Swapping side chains in a nanobody against a PIN family toxin

The target was a putative toxin-antitoxin system toxin component of the PIN family, from unclassified Elusimicrobiota.

Target sequence: MVRVVLDTNVFISMLLKSRNCLKIRETFLNNLFEVIISPNLMREFLLTVRKEKFKDIFSRREIENLIELINTDMALIIPEEKISICRDSADNIILECAAAGKADFIVTGDNDLLALKSFRKIRIITPINFLKIL

Starting nanobody, numbered sequentially along its chain: QVKLEESGGGLVQAGGSLRLSCAASGRSLIFDDNGWFRQTPGKERELVAAIELFGIGTHYADSVKGRFTISRDNAKSTVYLQMNSLKPEDTAVYYCAARDIAFGELYWGPGTQVTVSS

Predicted structure:
Amino acid sequence: MVRVVLDTNVFISMLLKSRNCLKIRETFLNNLFEVIISPNLMREFLLTVRKEKFKDIFSRREIENLIELINTDMALIIPEEKISICRDSADNIILECAAAGKADFIVTGDNDLLALKSFRKIRIITPINFLKIL
Amino acid sequence: QVKLEESGGGLVQAGGSLRLSCAASGRSLIFDDNGWFRQTPGKERELVAAIELFGIGTHYADSVKGRFTISRDNAKSTVYLQMNSLKPEDTAVYYCAARDIAFGELYWGPGTQVTVSS
Repeated sequence: MVRVVLDTNVFISMLLKSRNCLKIRETFLNNLFEVIISPNLMREFLLTVRKEKFKDIFSRREIENLIELINTDMALIIPEEKISICRDSADNIILECAAAGKADFIVTGDNDLLALKSFRKIRIITPINFLKIL
Repeated sequence: QVKLEESGGGLVQAGGSLRLSCAASGRSLIFDDNGWFRQTPGKERELVAAIELFGIGTHYADSVKGRFTISRDNAKSTVYLQMNSLKPEDTAVYYCAARDIAFGELYWGPGTQVTVSS
């Protein structure tokens, strides 16, 4: 089973109804890959969805439905290794989750992560390129 | 919307132990930060112990370190406070709290009295 870490912005893009990210969600619901999440990555998503710029864009119900999906269908991994190769701590949190979860892919639109191309055999790819390999 | 209810309080002699429980209904606590607070008459509520989302990561007030343990059973949506080596100064009303990270909302239980006699 393919194991994947989704960047926080992929979850945000699902709430924004992005075509590619909604397709990723659909493919996940069809059991074509396993999503891995960590406490720090989940906290980042929860804090991001609360940001002022999203205040009137996401309904409470939509946020609750995505949180329930994460709670019931995603694999929790608790990283013990600190990774600090990126300037942005949010990017290092993604690397920590992926390494601890033995992920095959990190799906992100973040250019700093994408510039790495891979990390410890974990491929770092865009949402559109991830959809092409499914 | 979460509803919290504490239990397990009561009267105990100094040096004894109590286990407080806080049951949540209405939704899961797995994505909340939780805490136990206590209050004596005439004073503000003070944090006793906190546990982070997923039930990992704990924090304690200096006055209870080594004596109290916070834990969470995510499947039962229940937060616990194991209180050992109790002292008369631990006498207070103990409140369970949940902080909803996604919406920034703070919820409290009605509280349970703990009385430690010398």

All structures and binding outcomes here came from computation, and none was measured.

The first mutant carried Phe103→Tyr in the nanobody's CDR3, where phenylalanine packed against the target's Arg60, Ile63 and Glu64. Relative to the starting design, which served as the reference, the swap was predicted to impair binding. No reliable pose emerged, so one can only infer that the added hydroxyl fitted poorly.

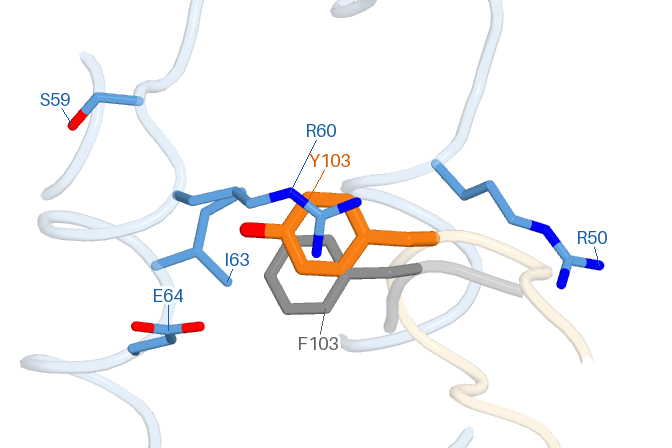
Phe103→Tyr, with the old side chain gray, the new one orange, and target residues including Arg60, Ile63 and Glu64 blue. Each close-up shows one of several predicted models, with close polar atoms joined by dashes; the text counts only contacts that most of the models share.

Next came Gly104→Leu, at a CDR3 position that grazed the target's Arg50. It was predicted to be very harmful. The complex could not be modelled with confidence, but a branched, greasy side chain may have been a poor neighbor for the charged arginine.

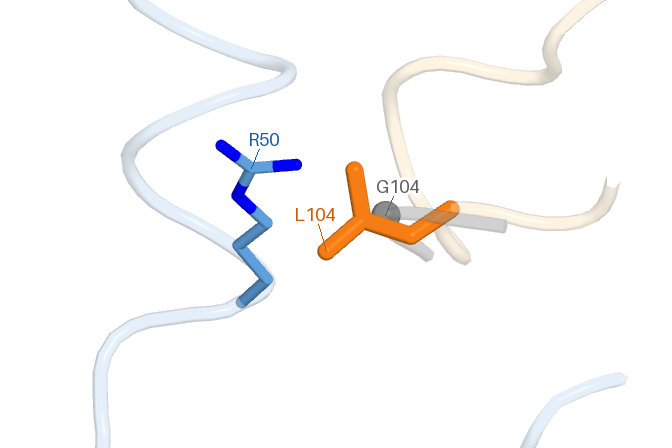
Gly104→Leu beside the target's Arg50.

Ile101→Val shortened a CDR3 residue that lay against the target's Leu46 and Leu47 and hydrogen-bonded to Arg50 through its backbone. This was predicted to be harmless, with no clear gain, and the reference stayed. Valine kept all three interactions, which probably explains the tolerance, although the nanobody's Leu53 and Ile56 lost contact with target Met42 and Ile78, respectively.

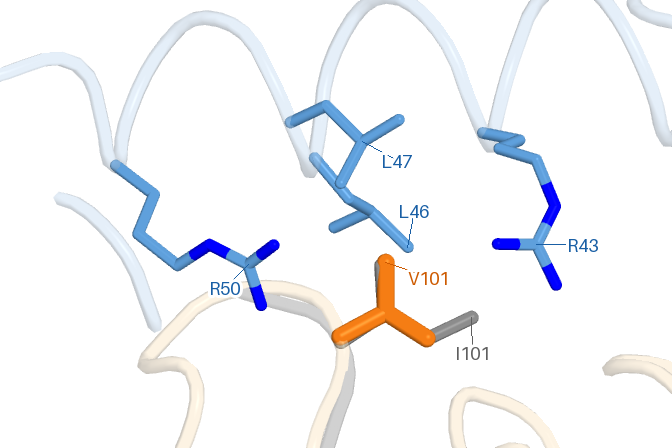
Ile101→Val near the target's Leu46, Leu47 and Arg50.

Gly104→Asp returned to the glycine that brushed the target's Arg50. The swap was predicted to improve binding greatly, and this mutant became the reference. Aspartate packed against Arg50 and formed a salt bridge with it. Since leucine had done badly here, the benefit likely came from complementary charge rather than from filling space.

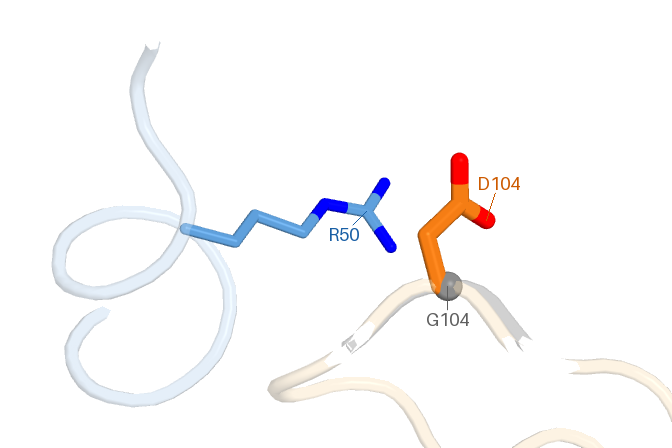
Gly104→Asp beside the target's Arg50.

Ile101→Val was repeated with Asp104 present, the isoleucine still touching the target's Leu46, Leu47 and Arg50. This time it was predicted to be harmful. Valine kept the backbone bond but no longer reached Leu47, and contacts with target Met42, Ile70 and Ile78 lapsed elsewhere. Thinner hydrophobic packing may have been the cost in this background.

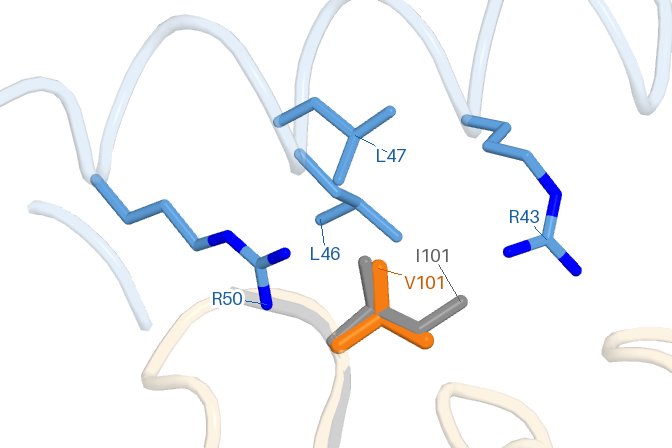
Ile101→Val with target residues Leu46, Leu47 and Arg50.

In CDR2, Ile56→Leu altered a residue resting on the target's Pro39 and Ile78. The change was predicted to impair binding. Leucine held Pro39 but lost Ile78, suggesting that moving the side chain's branch point spoiled the local fit.

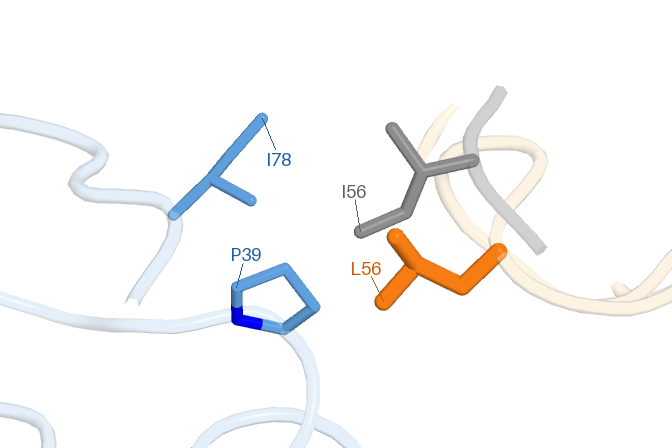
Ile56→Leu near the target's Pro39 and Ile78.

One mutant combined Phe31→Leu, Leu53→Gly and Tyr107→Ala. In CDR1, Phe31 had covered the target's Met42, Ile67, Ile70 and Asn71; Leu53 in CDR2 had met Met42 and Arg43; Tyr107 in CDR3 had skimmed Arg60. Together the swaps were predicted to be harmful. Leu31 retained only Met42 and Asn71, Gly53 hardly reached Arg43, and Ala107 made no lasting contact. Reduced packing was a plausible cause, though no single swap could be blamed.

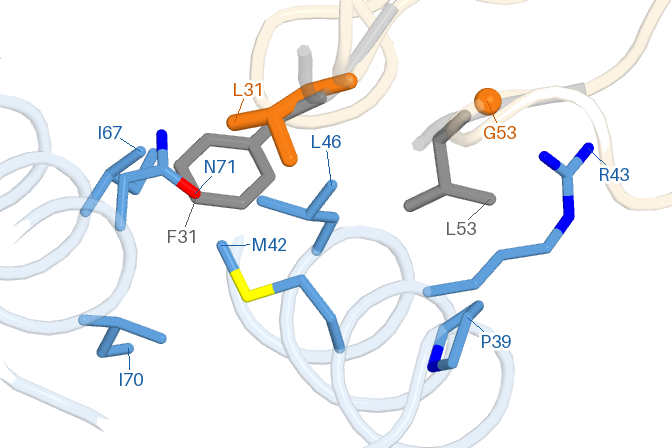
Phe31→Leu and Leu53→Gly near the target's Met42, Arg43, Ile67, Ile70 and Asn71.

Ala102→Thr enlarged a CDR3 residue in light contact with the target's Leu46, Val49, Arg50, Ile63 and Ile67. It was predicted to impair binding severely. Threonine packed only on Ile67, and the nanobody's Phe31 lost target Ile70. This largely hydrophobic hollow may have resisted the extra bulk, the hydroxyl, or both.

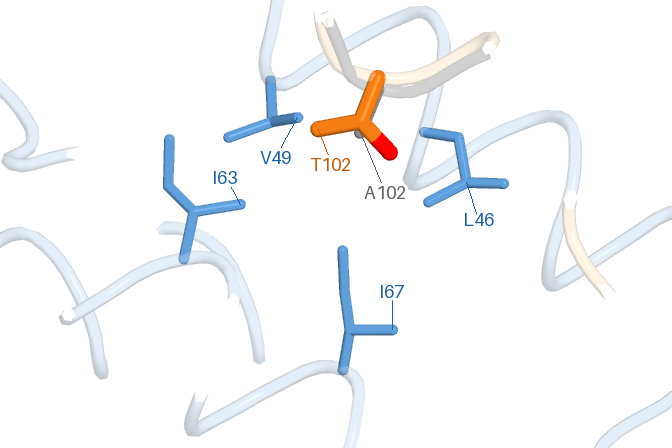
Ala102→Thr among the target's Leu46, Val49, Ile63 and Ile67.

Glu105→Leu replaced a CDR3 residue that formed a salt bridge with the target's Arg60. The mutant was predicted to have impaired binding. Leucine only grazed the arginine, and the missing charge pair was the likely reason.

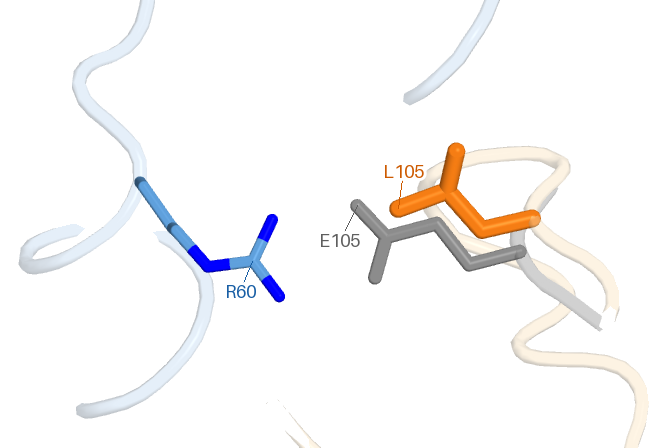
Glu105→Leu beside the target's Arg60.

Ala102→Ser revisited the alanine nestled among the target's Leu46, Val49, Arg50, Ile63 and Ile67. It was predicted to be very harmful. Serine packed against Leu46 alone. Because serine is scarcely larger than alanine, the hydroxyl it shares with threonine became the main suspect: burying a polar group without a partner is costly.

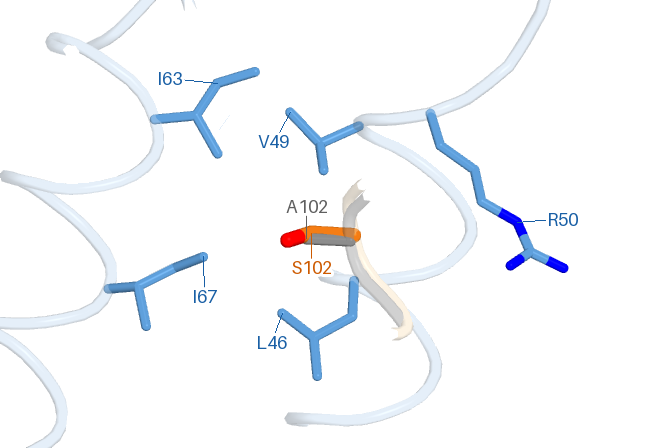
Ala102→Ser among the target's Leu46, Val49, Arg50, Ile63 and Ile67.

Phe31→Trp, Leu53→Phe and Ile101→Val were then made together. On the target, Phe31 had contacted Met42, Ile67, Ile70 and Asn71; Leu53, Met42 and Arg43; and Ile101, Leu46, Leu47 and Arg50. The trio was predicted to be helpful and became the reference. Trp31 packed on Met42 and Leu46 and hydrogen-bonded to Asn71, Phe53 spanned Pro39, Arg43 and Leu46, and Val101 kept its predecessor's contacts. The nanobody's Glu52 gained a salt bridge to target Arg43, while its Ile56 left Ile78 and reached Asn40. The larger rings may have covered the target's helices better, but the credit belonged to the set.

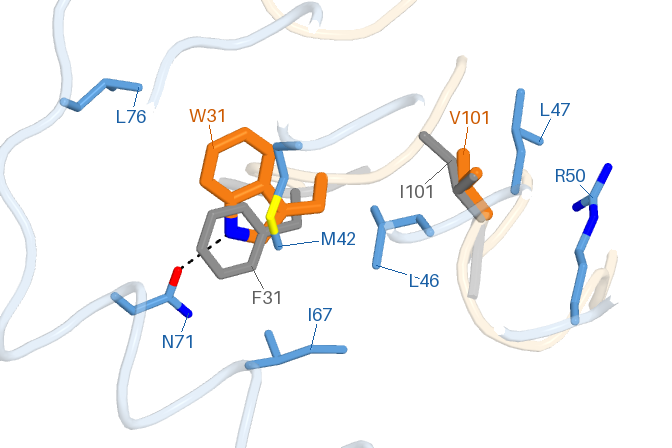
Phe31→Trp and Ile101→Val near the target's Met42, Leu46, Leu47, Arg50 and Asn71.

Another mutant joined Glu52→Lys, Phe53→Tyr and Phe103→Ser. Glu52 had paired with the target's Arg43, Phe53 had lain on Pro39, Arg43 and Leu46, and Phe103 on Arg60, Ile63 and Glu64. The combination was predicted to impair binding greatly. The nanobody adopted a different pose, with Lys52 lacking a steady partner, Tyr53 moved to Met42 and Asn71, and Ser103 just brushing Arg50. Losing several anchors at once probably allowed the shift.

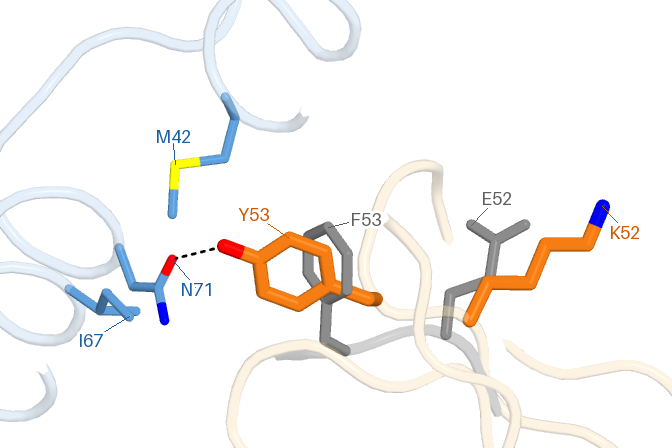
Phe53→Tyr and Glu52→Lys with the target's Met42, Ile67 and Asn71, the old binder laid onto the new pose.

Phe103→Gly removed the ring that lay against the target's Arg60, Ile63 and Glu64. On its own, this swap was predicted to be very harmful. No trustworthy pose was found, consistent with the ring being an anchor, although glycine could also have loosened the loop.

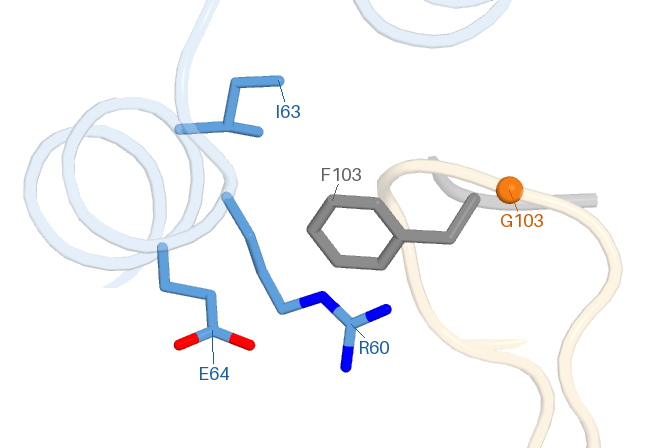
Phe103→Gly near the target's Arg60, Ile63 and Glu64.

Ile56→Leu, Ala102→Leu and Phe103→Leu came as a group. Ile56 had packed on the target's Pro39, Asn40 and Arg43; Ala102 had grazed Leu46, Val49, Arg50 and Ile67; Phe103 had rested on Arg60, Ile63 and Glu64. These swaps were predicted to impair binding sharply. Leu102 packed on Met42 and Ile67 and made a backbone bond to Arg50, but Leu56 and Leu103 touched the target only lightly. Despite some new packing elsewhere, the nanobody lost its Trp31 hydrogen bond and Glu52 salt bridge. Reshaping CDR3 may have displaced the other loops.

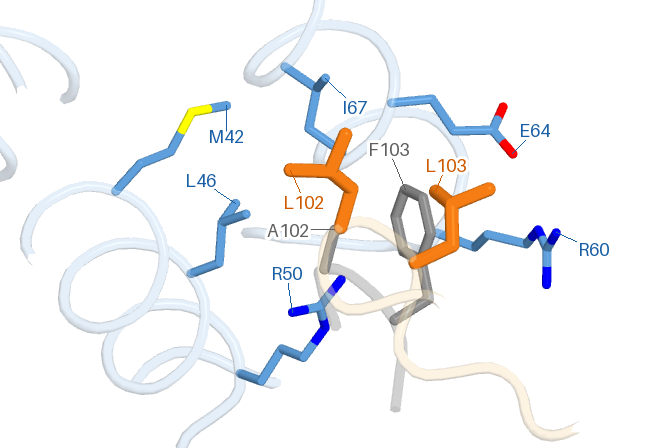
Ala102→Leu and Phe103→Leu near the target's Met42, Arg50, Arg60 and Ile67, the old binder laid onto the new pose.

Glu52→Arg reversed the charge of the CDR2 residue that packed against and salt-bridged the target's Arg43. It was predicted to be harmless, with no clear benefit, so the reference was unchanged. Arg52 still packed on Arg43 despite their like charges. The contacts did not fully explain this tolerance, but that salt bridge seemed dispensable.

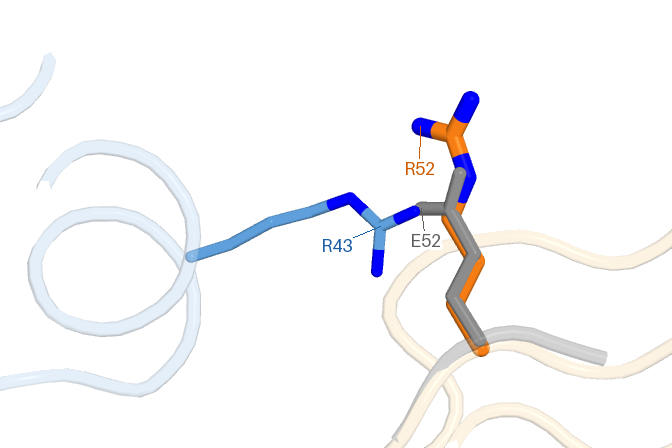
Glu52→Arg beside the target's Arg43.

Ile56→Leu was tried alone again, with the isoleucine now lying on the target's Pro39, Asn40 and Arg43. Here it was predicted to improve binding, and the mutant became the reference. Leucine kept all three contacts, and the nanobody's Phe54 gained target Ile78. Unlike in the earlier single swap, position 56 had no Ile78 contact to lose, which may explain the reversal.

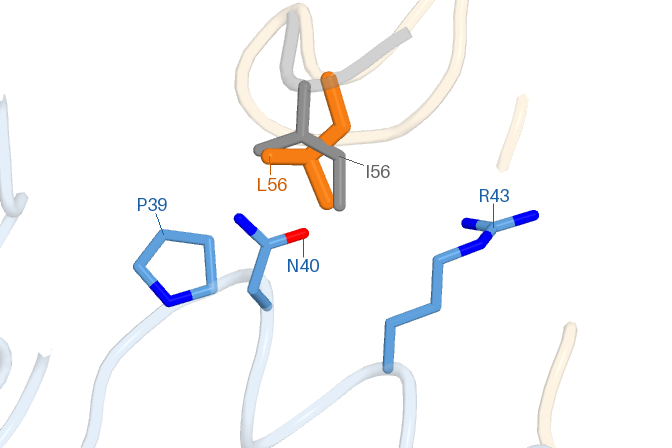
Ile56→Leu near the target's Pro39, Asn40 and Arg43.

Asp33→Gln neutralized a CDR1 residue that formed a salt bridge with the target's Arg43. The swap was predicted to be very harmful. Glutamine found no steady partner, and the nanobody's Phe54 slipped off target Ile78. Of the two acids facing Arg43, Asp33 appeared to matter far more.

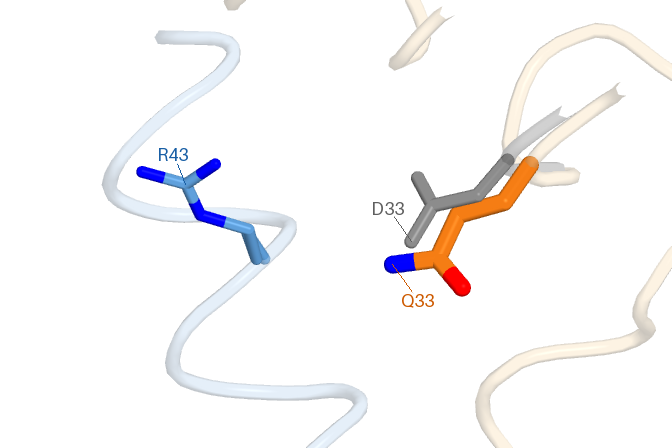
Asp33→Gln beside the target's Arg43.

Ile30→Leu, Asp33→Ile and Glu52→Ile changed a CDR1 residue with no steady target contact, along with both acids paired with the target's Arg43. This mutant was predicted to have greatly impaired binding. Leu30 brushed Asn71, neither isoleucine held the target, and Leu56 lost target Asn40. Leaving Arg43 without a countercharge was the likely problem, in line with the single swap at Asp33.

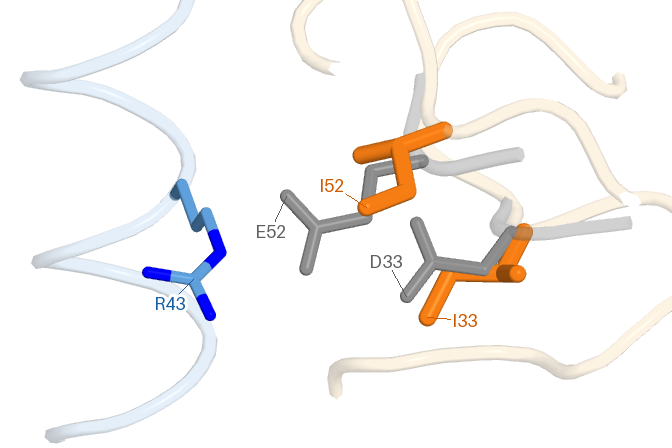
Glu52→Ile and Asp33→Ile beside the target's Arg43.

The best design overall carried Phe31→Trp, Leu53→Phe, Ile56→Leu, Ile101→Val and Gly104→Asp. It was predicted to bind far better than the starting nanobody, with a confidently modelled interface.

Final sequence: QVKLEESGGGLVQAGGSLRLSCAASGRSLIWDDNGWFRQTPGKERELVAAIEFFGLGTHYADSVKGRFTISRDNAKSTVYLQMNSLKPEDTAVYYCAARDVAFDELYWGPGTQVTVSS

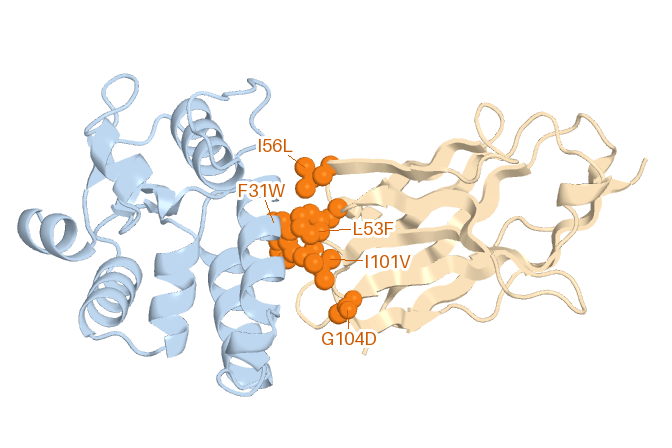
The final complex, with the target pale blue, the binder pale orange and side chains that differ from the start as orange spheres.

Overall, the predictions favored acids facing three target arginines: Asp33 for Arg43, Asp104 for Arg50 and Glu105 for Arg60, with position 52 more forgiving. They favored phenylalanine at 103 against the target's Arg60, Ile63 and Glu64, and small, nonpolar alanine at 102. Trp31 and Phe53, supported only as part of a set, covered the target's Pro39, Met42, Arg43 and Leu46, while Phe54, never varied, met Pro39, Leu76 and Ile78. Positions 56 and 101 suited aliphatic side chains whose best shape depended on the rest of the interface. The predictions argued against neutralizing those three acids, placing a hydroxyl at 102, replacing the ring at 103 even with tyrosine, or putting hydrophobic bulk at 104.